# Design review: a nanobody against a MarR-type protein

The target was an HTH marR-type domain-containing protein from Actinomycetes, a member of a family of helix-turn-helix transcriptional regulators.

Target sequence: MDDSRRAALESAVVADVQALSAESDQIGRAFAGVHDLSANDFRALTHVMVAENAGTPLTPGDLKARMGMSGAAITYLVERMIDSGHLRREPHPADRRKVILRYADHGIEVGKAFFTPLATHTHRALAELPESDLEAAHRVFRAVLAAMGGFRADLSASPG

Starting nanobody (VHH, 123 residues): EVQLVESGGGVVQPGGSLRLSCAASGFSVSVYAMYWYRQAAGIERELIAAIALYGSTDYVDSVKGRFTISRDNSENTMYLQMNSLRAEDTGLYYCARKPGLLYGIGEDNGEIWGQGTLVTVSS

Predicted starting complex, target first:
Amino acid sequence: MDDSRRAALESAVVADVQALSAESDQIGRAFAGVHDLSANDFRALTHVMVAENAGTPLTPGDLKARMGMSGAAITYLVERMIDSGHLRREPHPADRRKVILRYADHGIEVGKAFFTPLATHTHRALAELPESDLEAAHRVFRAVLAAMGGFRADLSASPG
Amino acid sequence: EVQLVESGGGVVQPGGSLRLSCAASGFSVSVYAMYWYRQAAGIERELIAAIALYGSTDYVDSVKGRFTISRDNSENTMYLQMNSLRAEDTGLYYCARKPGLLYGIGEDNGEIWGQGTLVTVSS
């Protein structure tokens, strides 16, 4: 394999990831505005959703770390999200001493308003792609996420 | 049609090892978060290990360092390697696919459980 050709394809994948990130940010800001949510509200909801789907739900301390916010700021955000019905606290199923964040009823309602139309657009865009392309894309995204996670861990290990 | 089938349970002495398998049919293990639960007599089913959609793993403290969750996408099978087994590990072990929060179009996103495989650690 020509190393320059492979390098160009890898660069294209990285560019695609950056473009997706930028588009997701624009969509998130627009959606948050329609639902009277701040950018940080939307980011917090996204973190909790991703963690819940992964099977490793977040404590408020985990959310603080992911968002890079102060303890006071996270406390205020979490309380506001609970009071508005977007999030709820519950005991961790495997360690009742831990408190984790879950989506609550209003949060689920708002999330469906976002994800159902998005899923319709995505389904249409992917409909004619063969299953093998979807499998390959999933493998590529897993590899990139692992790489980005490793880089983020390196950044955290270099405190000032 | 969507099904999980556990296997590999049995009787083992303390300190021994077992490898549990969870074979999936009707869906791909590669595109869901997957879980192992354990139920001892008289106790509610408890989460013990999880493998995320993107491959990160998590464990409850009581099994951390002793149990390893993994999956083989080509075999459509999830595994639980259990080492340094203790009497308190005795129970019925279930694999599960939990519904994704706000997940997806088309596919059944329902909760799926296997029927369980018994592990007995006899002292």
């Amino acid at each position: 394999m020509d190393d320059s050709r492979r390098a160009a394809l890898e660069s294209a994948v990285v560019a695609d990831v950056q473009a997706l990130s930028a588009e997701s940010d624009q969509i998130g800001r627009a959606f948050a505005g329609v639902h009277d949510l701040s950018a940080n509200d939307f980011r917090a909801l996204t973190h909790v959703m991703v963690a819940e789907n992964a099977g490793t739900p977040l404590t408020p301390g985990d959310l603080k770390a992911r968002m890079g916010m102060s303890g006071a700021a996270i406390t205020y955000l979490v309380e506001r999200m609970i009071d508005s019905g977007h999030l709820r606290r519950e005991p961790h199923p495997a360690d009742r001493r831990k408190v984790i964040l879950r989506y609550a009823d209003h949060g689920i309602e708002v999330g469906k308003a976002f994800f159902t139309p998005l899923a319709t657009h995505t389904h249409r865009a992917l409909a004619e792609l063969p299953e093998s392309d979807l499998e390959a894309a999933h493998r590529v995204f897993r590899a990139v996420l692992a790489a980005m996670g490793g880089f983020r861990a390196d950044l955290s290990a270099s405190p000032g | 049609e969507v099904q999980l089938v556990e296997s590999g349970g049995g009787v083992v002495q303390p300190g021994g090892s077992l490898r549990l398998s969870c074979a999936a049919s009707g869906f791909s293990v590669s595109v869901y978060a997957m879980y192992w639960y354990r139920q001892a007599a008289g106790i509610e089913r408890e989460l013990i290990a999880a493998i995320a959609l993107y491959g990160s793993t998590d464990y409850v403290d009581s099994v951390k360092g002793r149990f390893t969750i993994s999956r083989d996408n080509s075999e459509n099978t999830m595994y639980l390697q259990m080492n340094s087994l203790r009497a308190e590990d005795t129970g019925l072990y279930y694999c599960a696919r939990k519904p994704g929060l706000l997940y997806g179009i088309g596919e059944d996103n329902g909760e799926i459980w296997g029927q369980g495989t018994l592990v007995t650690v006899s002292s």

The site on the target was mostly helical, spanning Met49 to Ala54, Gly107 to Ala119, and a face formed by His138, Arg142 and Leu145. It also included the strand residue Tyr103 and loops at Gly55–Thr56 and His92–Arg97. Numbering runs sequentially along each chain and follows no antibody scheme.

All structures and binding effects described here were computed, not measured. Each variant was built on and compared with the best design up to that point, called the reference.

## Tyr35Asn and Gly55Leu

Once Tyr35Asn and Gly55Leu were made, the binder was predicted to grip the target far more loosely than the starting design. In CDR1, Tyr35 had rested against target Gly55 and hydrogen-bonded to its backbone, while the binder's own Gly55, in CDR2, had grazed target Arg142. The variant could not be placed reliably. Asparagine may have been too short to replace tyrosine, or leucine too bulky to replace glycine. Neither was kept.

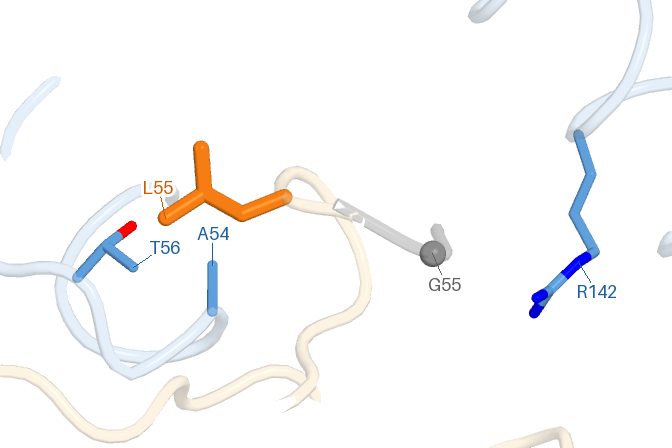
Binder Gly55Leu, laid onto the earlier pose, with the old residue in gray, the new one in orange, and target Ala54, Thr56 and Arg142 in blue. Here and below, any dashes link polar atoms that lie close in one sampled model; the description keeps to bonds found in a majority of the models.

## Ala50Asp and Leu102Phe

The variant carrying Ala50Asp and Leu102Phe was modelled as about as effective a binder as the reference. CDR2 position 50 only brushed target Gly55 with either residue. In CDR3, Phe102 kept leucine's contacts with target Gly111, Lys112 and Phe115 and added target Met49, Tyr103 and Ile108. Elsewhere, binder Tyr103 gained contact with target Asn53, and binder Leu53 left target His138. The broader packing brought no net gain, and the reference stood.

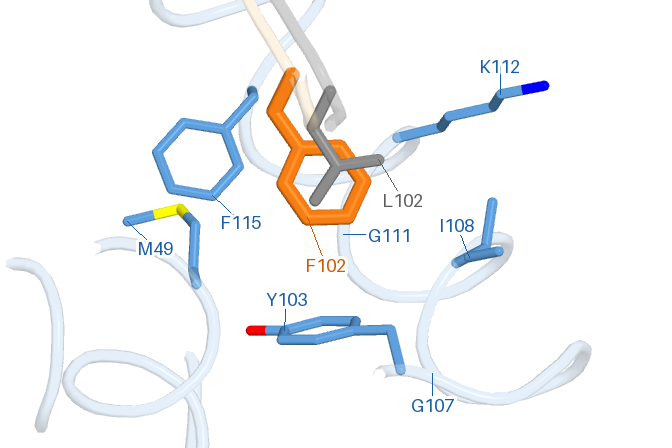
Binder Leu102Phe among target Met49, Tyr103, Ile108, Gly111, Lys112 and Phe115.

## Ala33Met and Tyr35Lys

With Ala33Met and Tyr35Lys, both in CDR1, predicted binding came out far weaker. Ala33 had lain at the edge of target Asn53 and Ala54, and Tyr35 had held target Gly55. No dependable model of the new complex emerged, and the pair was dropped. Both replacements of Tyr35 had accompanied large losses, suggesting that its ring and hydrogen bond mattered, although neither was tested alone.

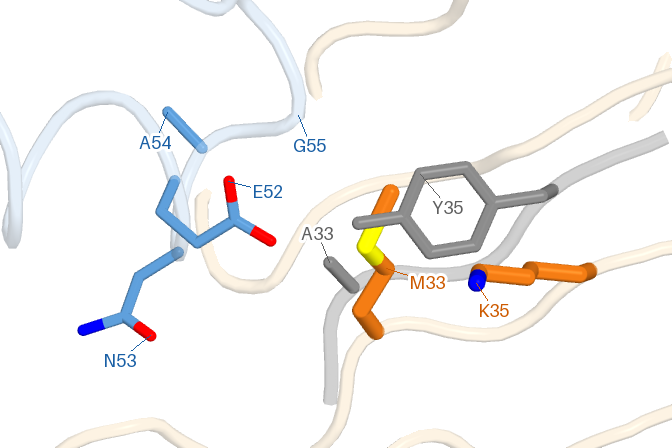
Binder Ala33Met and Tyr35Lys beside target Glu52, Asn53, Ala54 and Gly55.

## Leu53Pro and Gly100Leu

When given Leu53Pro and Gly100Leu, the binder was expected to bind less strongly. CDR2 Leu53 had leaned on target His138 and made a backbone hydrogen bond to target Arg142, while CDR3 Gly100 had scarcely met target Asn53. The variant's binding geometry was uncertain. Adding proline and removing glycine both restrict a backbone, so either loop may have been distorted. The reference was unchanged.

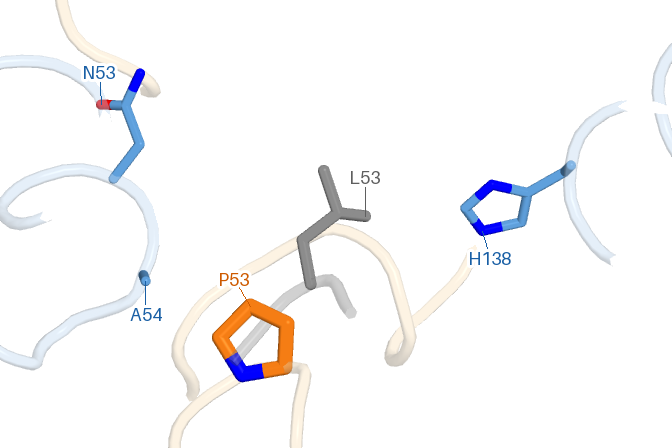
Binder Leu53Pro near target Asn53, Ala54 and His138.

## Ser30Asp and Leu102Phe

The Ser30Asp and Leu102Phe variant's predicted affinity increased. In CDR1, Ser30 had made a backbone hydrogen bond to target His138. Asp30 kept it and added both a backbone hydrogen bond and a salt bridge to target Arg142. Phe102 again extended leucine's contacts to target Met49, Tyr103 and Ile108.

A carboxylate suits arginine, and an aromatic ring suits a largely nonpolar patch. The earlier neutral result with Phe102 hinted that Asp30 contributed, but Ala50Asp could have masked a benefit there. Both mutations were carried forward in the new reference.

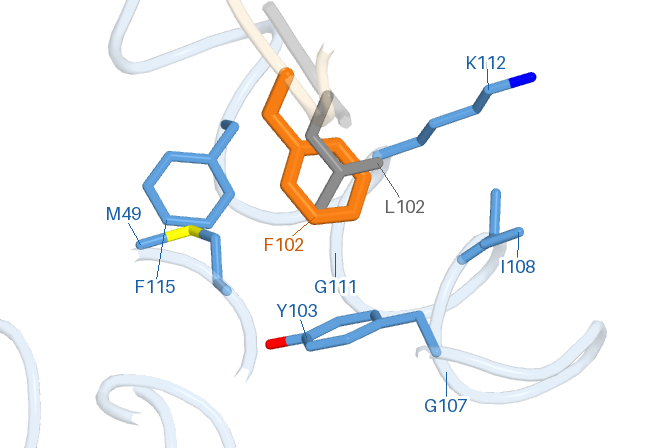
Binder Leu102Phe with target Met49, Tyr103, Gly107, Ile108, Gly111, Lys112 and Phe115.

## Asp30Glu and Leu101Trp

Once Asp30Glu and Leu101Trp were introduced, the modelled grip was far looser than the reference's. Glu30 kept the salt bridge to target Arg142 but lost the backbone hydrogen bonds. CDR3 Leu101 had sat against target Met49, Glu52 and Tyr103, with a backbone hydrogen bond to Asn53. Trp101 added a hydrogen bond to target Glu52 and spread onto Ile108 and Gly111, while binder Phe102 lost target Tyr103, Ile108 and Gly111. The adjacent rings probably competed for one surface. Both mutations were discarded.

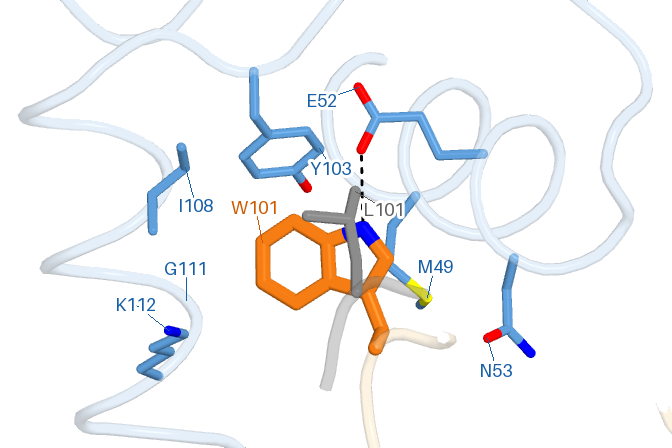
Binder Leu101Trp among target Met49, Glu52, Asn53, Tyr103, Ile108 and Gly111.

## Ala33Ser and Ala52Tyr

As a variant of the reference, Ala33Ser with Ala52Tyr was predicted to be a roughly equal binder. Ser33, like alanine, stayed marginal to the interface. CDR2 Ala52 had skimmed target Ala54 and Thr56, whereas Tyr52 settled against target Ala54 and Gly55. Binder Ile105 also gained target Thr116. However, binder Leu53 lost its packing and backbone hydrogen bond with target Ala54, and framework Leu47 lost target Pro93. Gains and losses apparently cancelled, and the pair was not adopted.

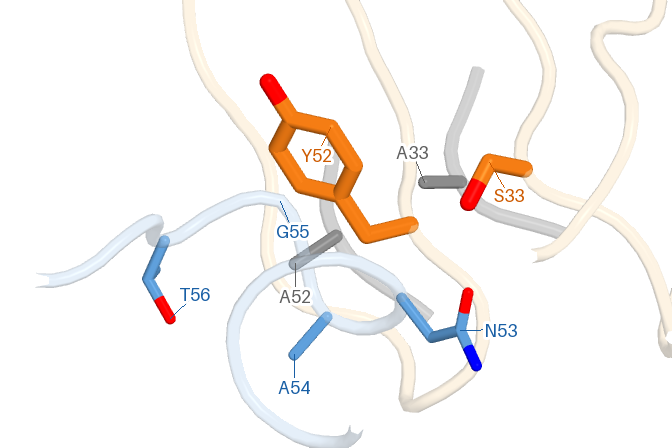
Binder Ala52Tyr and Ala33Ser beside target Asn53, Ala54, Gly55 and Thr56.

## Val31Leu and Leu101Phe

With Val31Leu and Leu101Phe, computed binding came out weaker. CDR1 Val31 had packed against target His138, which Leu31 hardly reached, and binder Asp30 lost its backbone hydrogen bond to that histidine. Phe101 exchanged contact with target Glu52 for Ile108. A disturbed CDR1 or crowding beside binder Phe102 could have been responsible. The reference was retained.

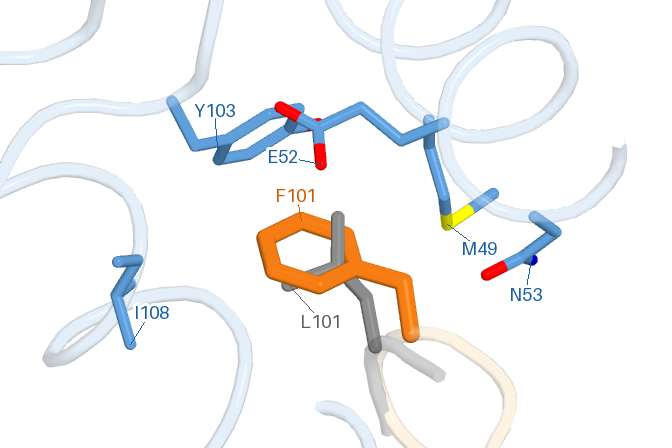
Binder Leu101Phe with target Met49, Glu52, Asn53, Tyr103 and Ile108.

## Asp58Glu

Mutated by Asp58Glu alone, the binder was predicted to bind about as strongly as before. CDR2 Asp58 had only grazed target His92, whereas the longer Glu58 hydrogen-bonded to it and touched target Ala94. The new bond may have done little more than replace bonds to water. The mutation was not carried forward.

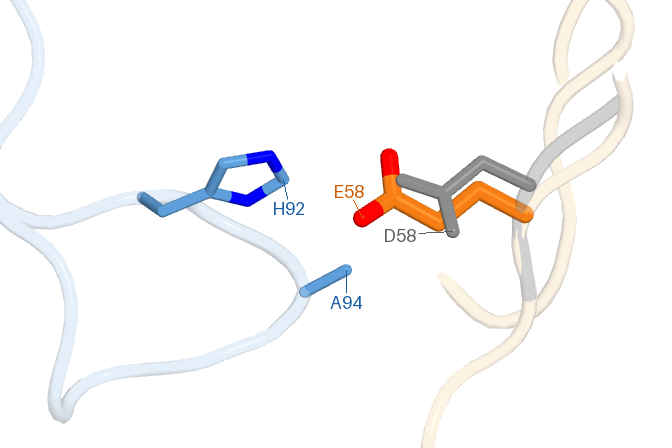
Binder Asp58Glu next to target His92 and Ala94.

## Asp30Phe and Leu53Glu

The Asp30Phe and Leu53Glu variant's computed affinity decreased sharply. Phenylalanine removed the charge that had paired with target Arg142. Glutamate put a charge where Leu53 had packed against target Ala54 and made backbone hydrogen bonds to target Ala54 and Arg142. Either change could have been costly, but there was no trustworthy pose to show how. Neither was kept.

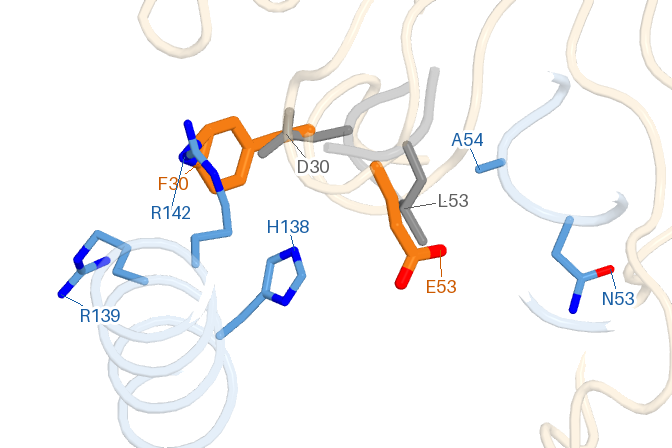
Binder Asp30Phe and Leu53Glu near target Asn53, Ala54, His138, Arg139 and Arg142.

## Leu101Ile and Ile105Gly

Once Leu101Ile and Ile105Gly were made in CDR3, the binder was expected to grip about as tightly as the reference. Ile101 reproduced leucine's contacts, as might be expected of an isomer. Position 105 traded packing against target His123 for a backbone hydrogen bond to target Thr116, suggesting that its side chain was dispensable in this pairing. The reference stayed in place.

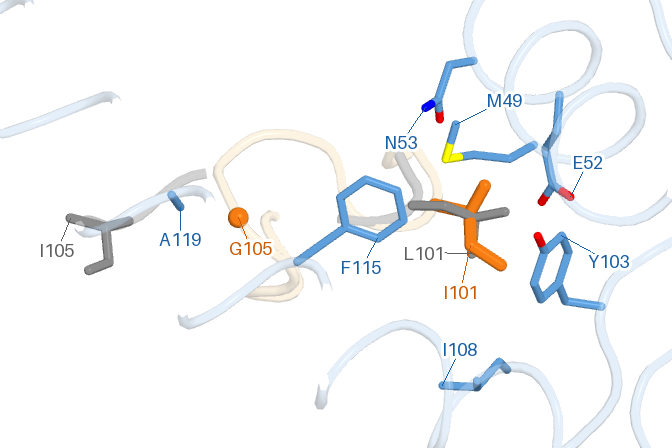
Binder Leu101Ile and Ile105Gly with target Met49, Glu52, Asn53, Tyr103, Phe115 and Ala119.

## Leu101Met and Phe102Tyr

The variant combining Leu101Met and Phe102Tyr was a weaker binder in the prediction. Met101 kept leucine's contacts and added target Ile108. Tyr102 lost all of phenylalanine's packing and instead made a backbone hydrogen bond to target Asn53. The nonpolar patch may have had no room for a hydroxyl, though methionine could also have encroached on it. Both were dropped.

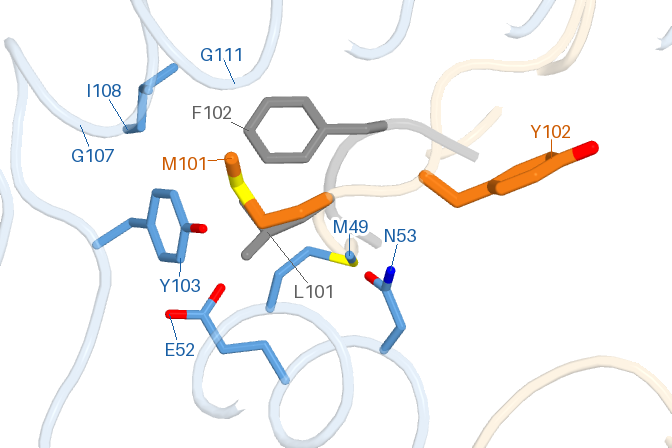
Binder Phe102Tyr and Leu101Met among target Met49, Glu52, Asn53, Tyr103, Ile108 and Gly111.

## Tyr54Trp and Phe102Met

With Tyr54Trp and Phe102Met, modelled binding came out far weaker. CDR2 Tyr54 had lain against target Arg142 and Leu145, and Phe102 had covered the patch around target Ile108 and Phe115. The variant's position on the target was unresolved. Altering both aromatic residues plausibly weakened separate anchors, but their shares could not be told apart. The reference stood.

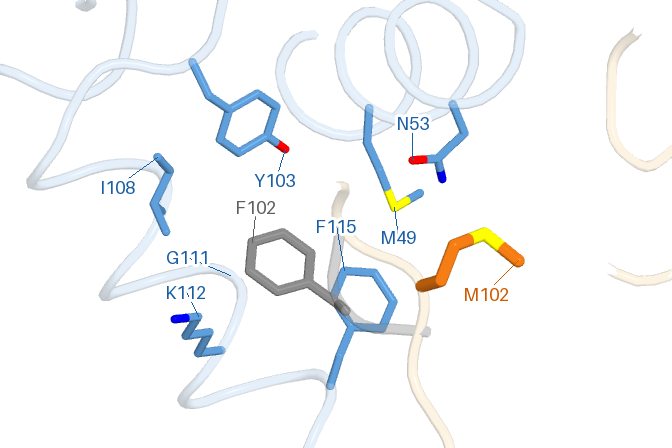
Binder Phe102Met with target Met49, Asn53, Tyr103, Ile108, Gly111, Lys112 and Phe115.

## Tyr54Phe

When given only Tyr54Phe, the binder was predicted to bind less strongly. The ring stayed on target Leu145 but lost target Arg142. Since only the hydroxyl was removed, it probably helped seat the ring beside the arginine, although no hydrogen bond from it was seen. Tyrosine was retained.

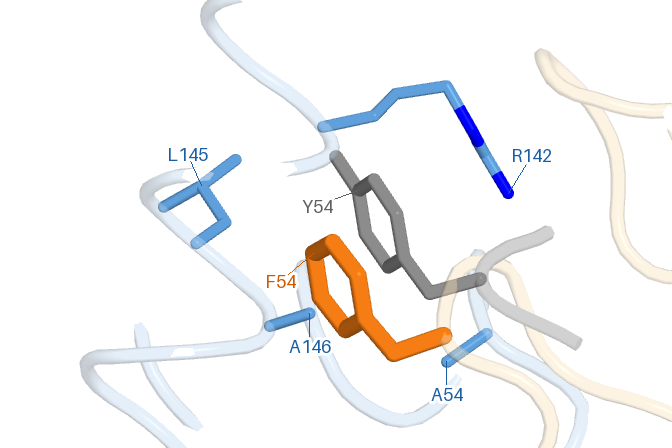
Binder Tyr54Phe beside target Ala54, Arg142, Leu145 and Ala146.

## Leu101Lys

The Leu101Lys variant's predicted affinity increased greatly. Leucine's packing against target Met49, Glu52 and Tyr103 gave way to lysine's contact with target Ile108. Position 101 also lost its backbone hydrogen bond to target Asn53, while binder Tyr103 gained one. These contacts did not explain so large a gain. A flexible, positive side chain may have suited the neighbourhood of target Glu52, but no salt bridge appeared. This variant became the reference.

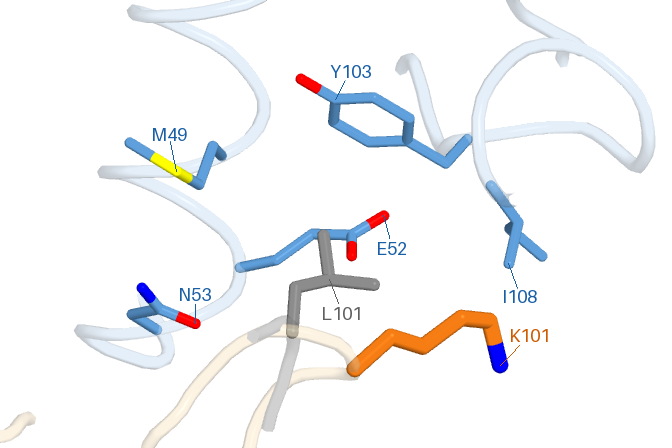
Binder Leu101Lys with target Met49, Glu52, Asn53, Tyr103 and Ile108.

## Ser30Asp, Leu101Lys and Leu102Phe together

The best design overall carried Ser30Asp, Leu101Lys and Leu102Phe. It was predicted to bind far better than the starting design, and its interface was modelled with confidence.

Final sequence: EVQLVESGGGVVQPGGSLRLSCAASGFSVDVYAMYWYRQAAGIERELIAAIALYGSTDYVDSVKGRFTISRDNSENTMYLQMNSLRAEDTGLYYCARKPGKFYGIGEDNGEIWGQGTLVTVSS

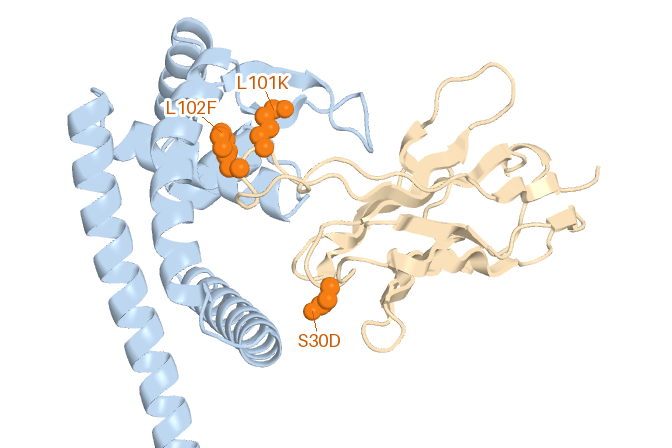
The whole final complex, with the target in pale blue, the binder in pale orange, and side chains that differ from the start as orange spheres.

## What this target wants from a binder

Against the helix bearing target His138, Arg142 and Leu145, the predictions favored a short acid at binder position 30, valine at 31, leucine at 53 and tyrosine at 54. The evidence was cleanest for Tyr54, where losing the hydroxyl alone was harmful.

In CDR3, they favored phenylalanine at 102, covering the patch around target Met49, Ile108 and Phe115, with lysine beside it at 101. That lysine was the only mutation shown to help on its own. Binder positions 52, 58 and 105 tolerated the changes tried, without net benefit. Framework Leu47, Val60 and Asp61 met the target's Pro93–Arg97 loop but were never varied.

The predictions argued against replacing binder Tyr35, putting proline or an acid at 53, enlarging Asp30, placing an aromatic ring at 101, or exchanging Phe102 for tyrosine or methionine. Each of those cautions came from paired mutations and was therefore less certain than the preferences for Tyr54 and Lys101.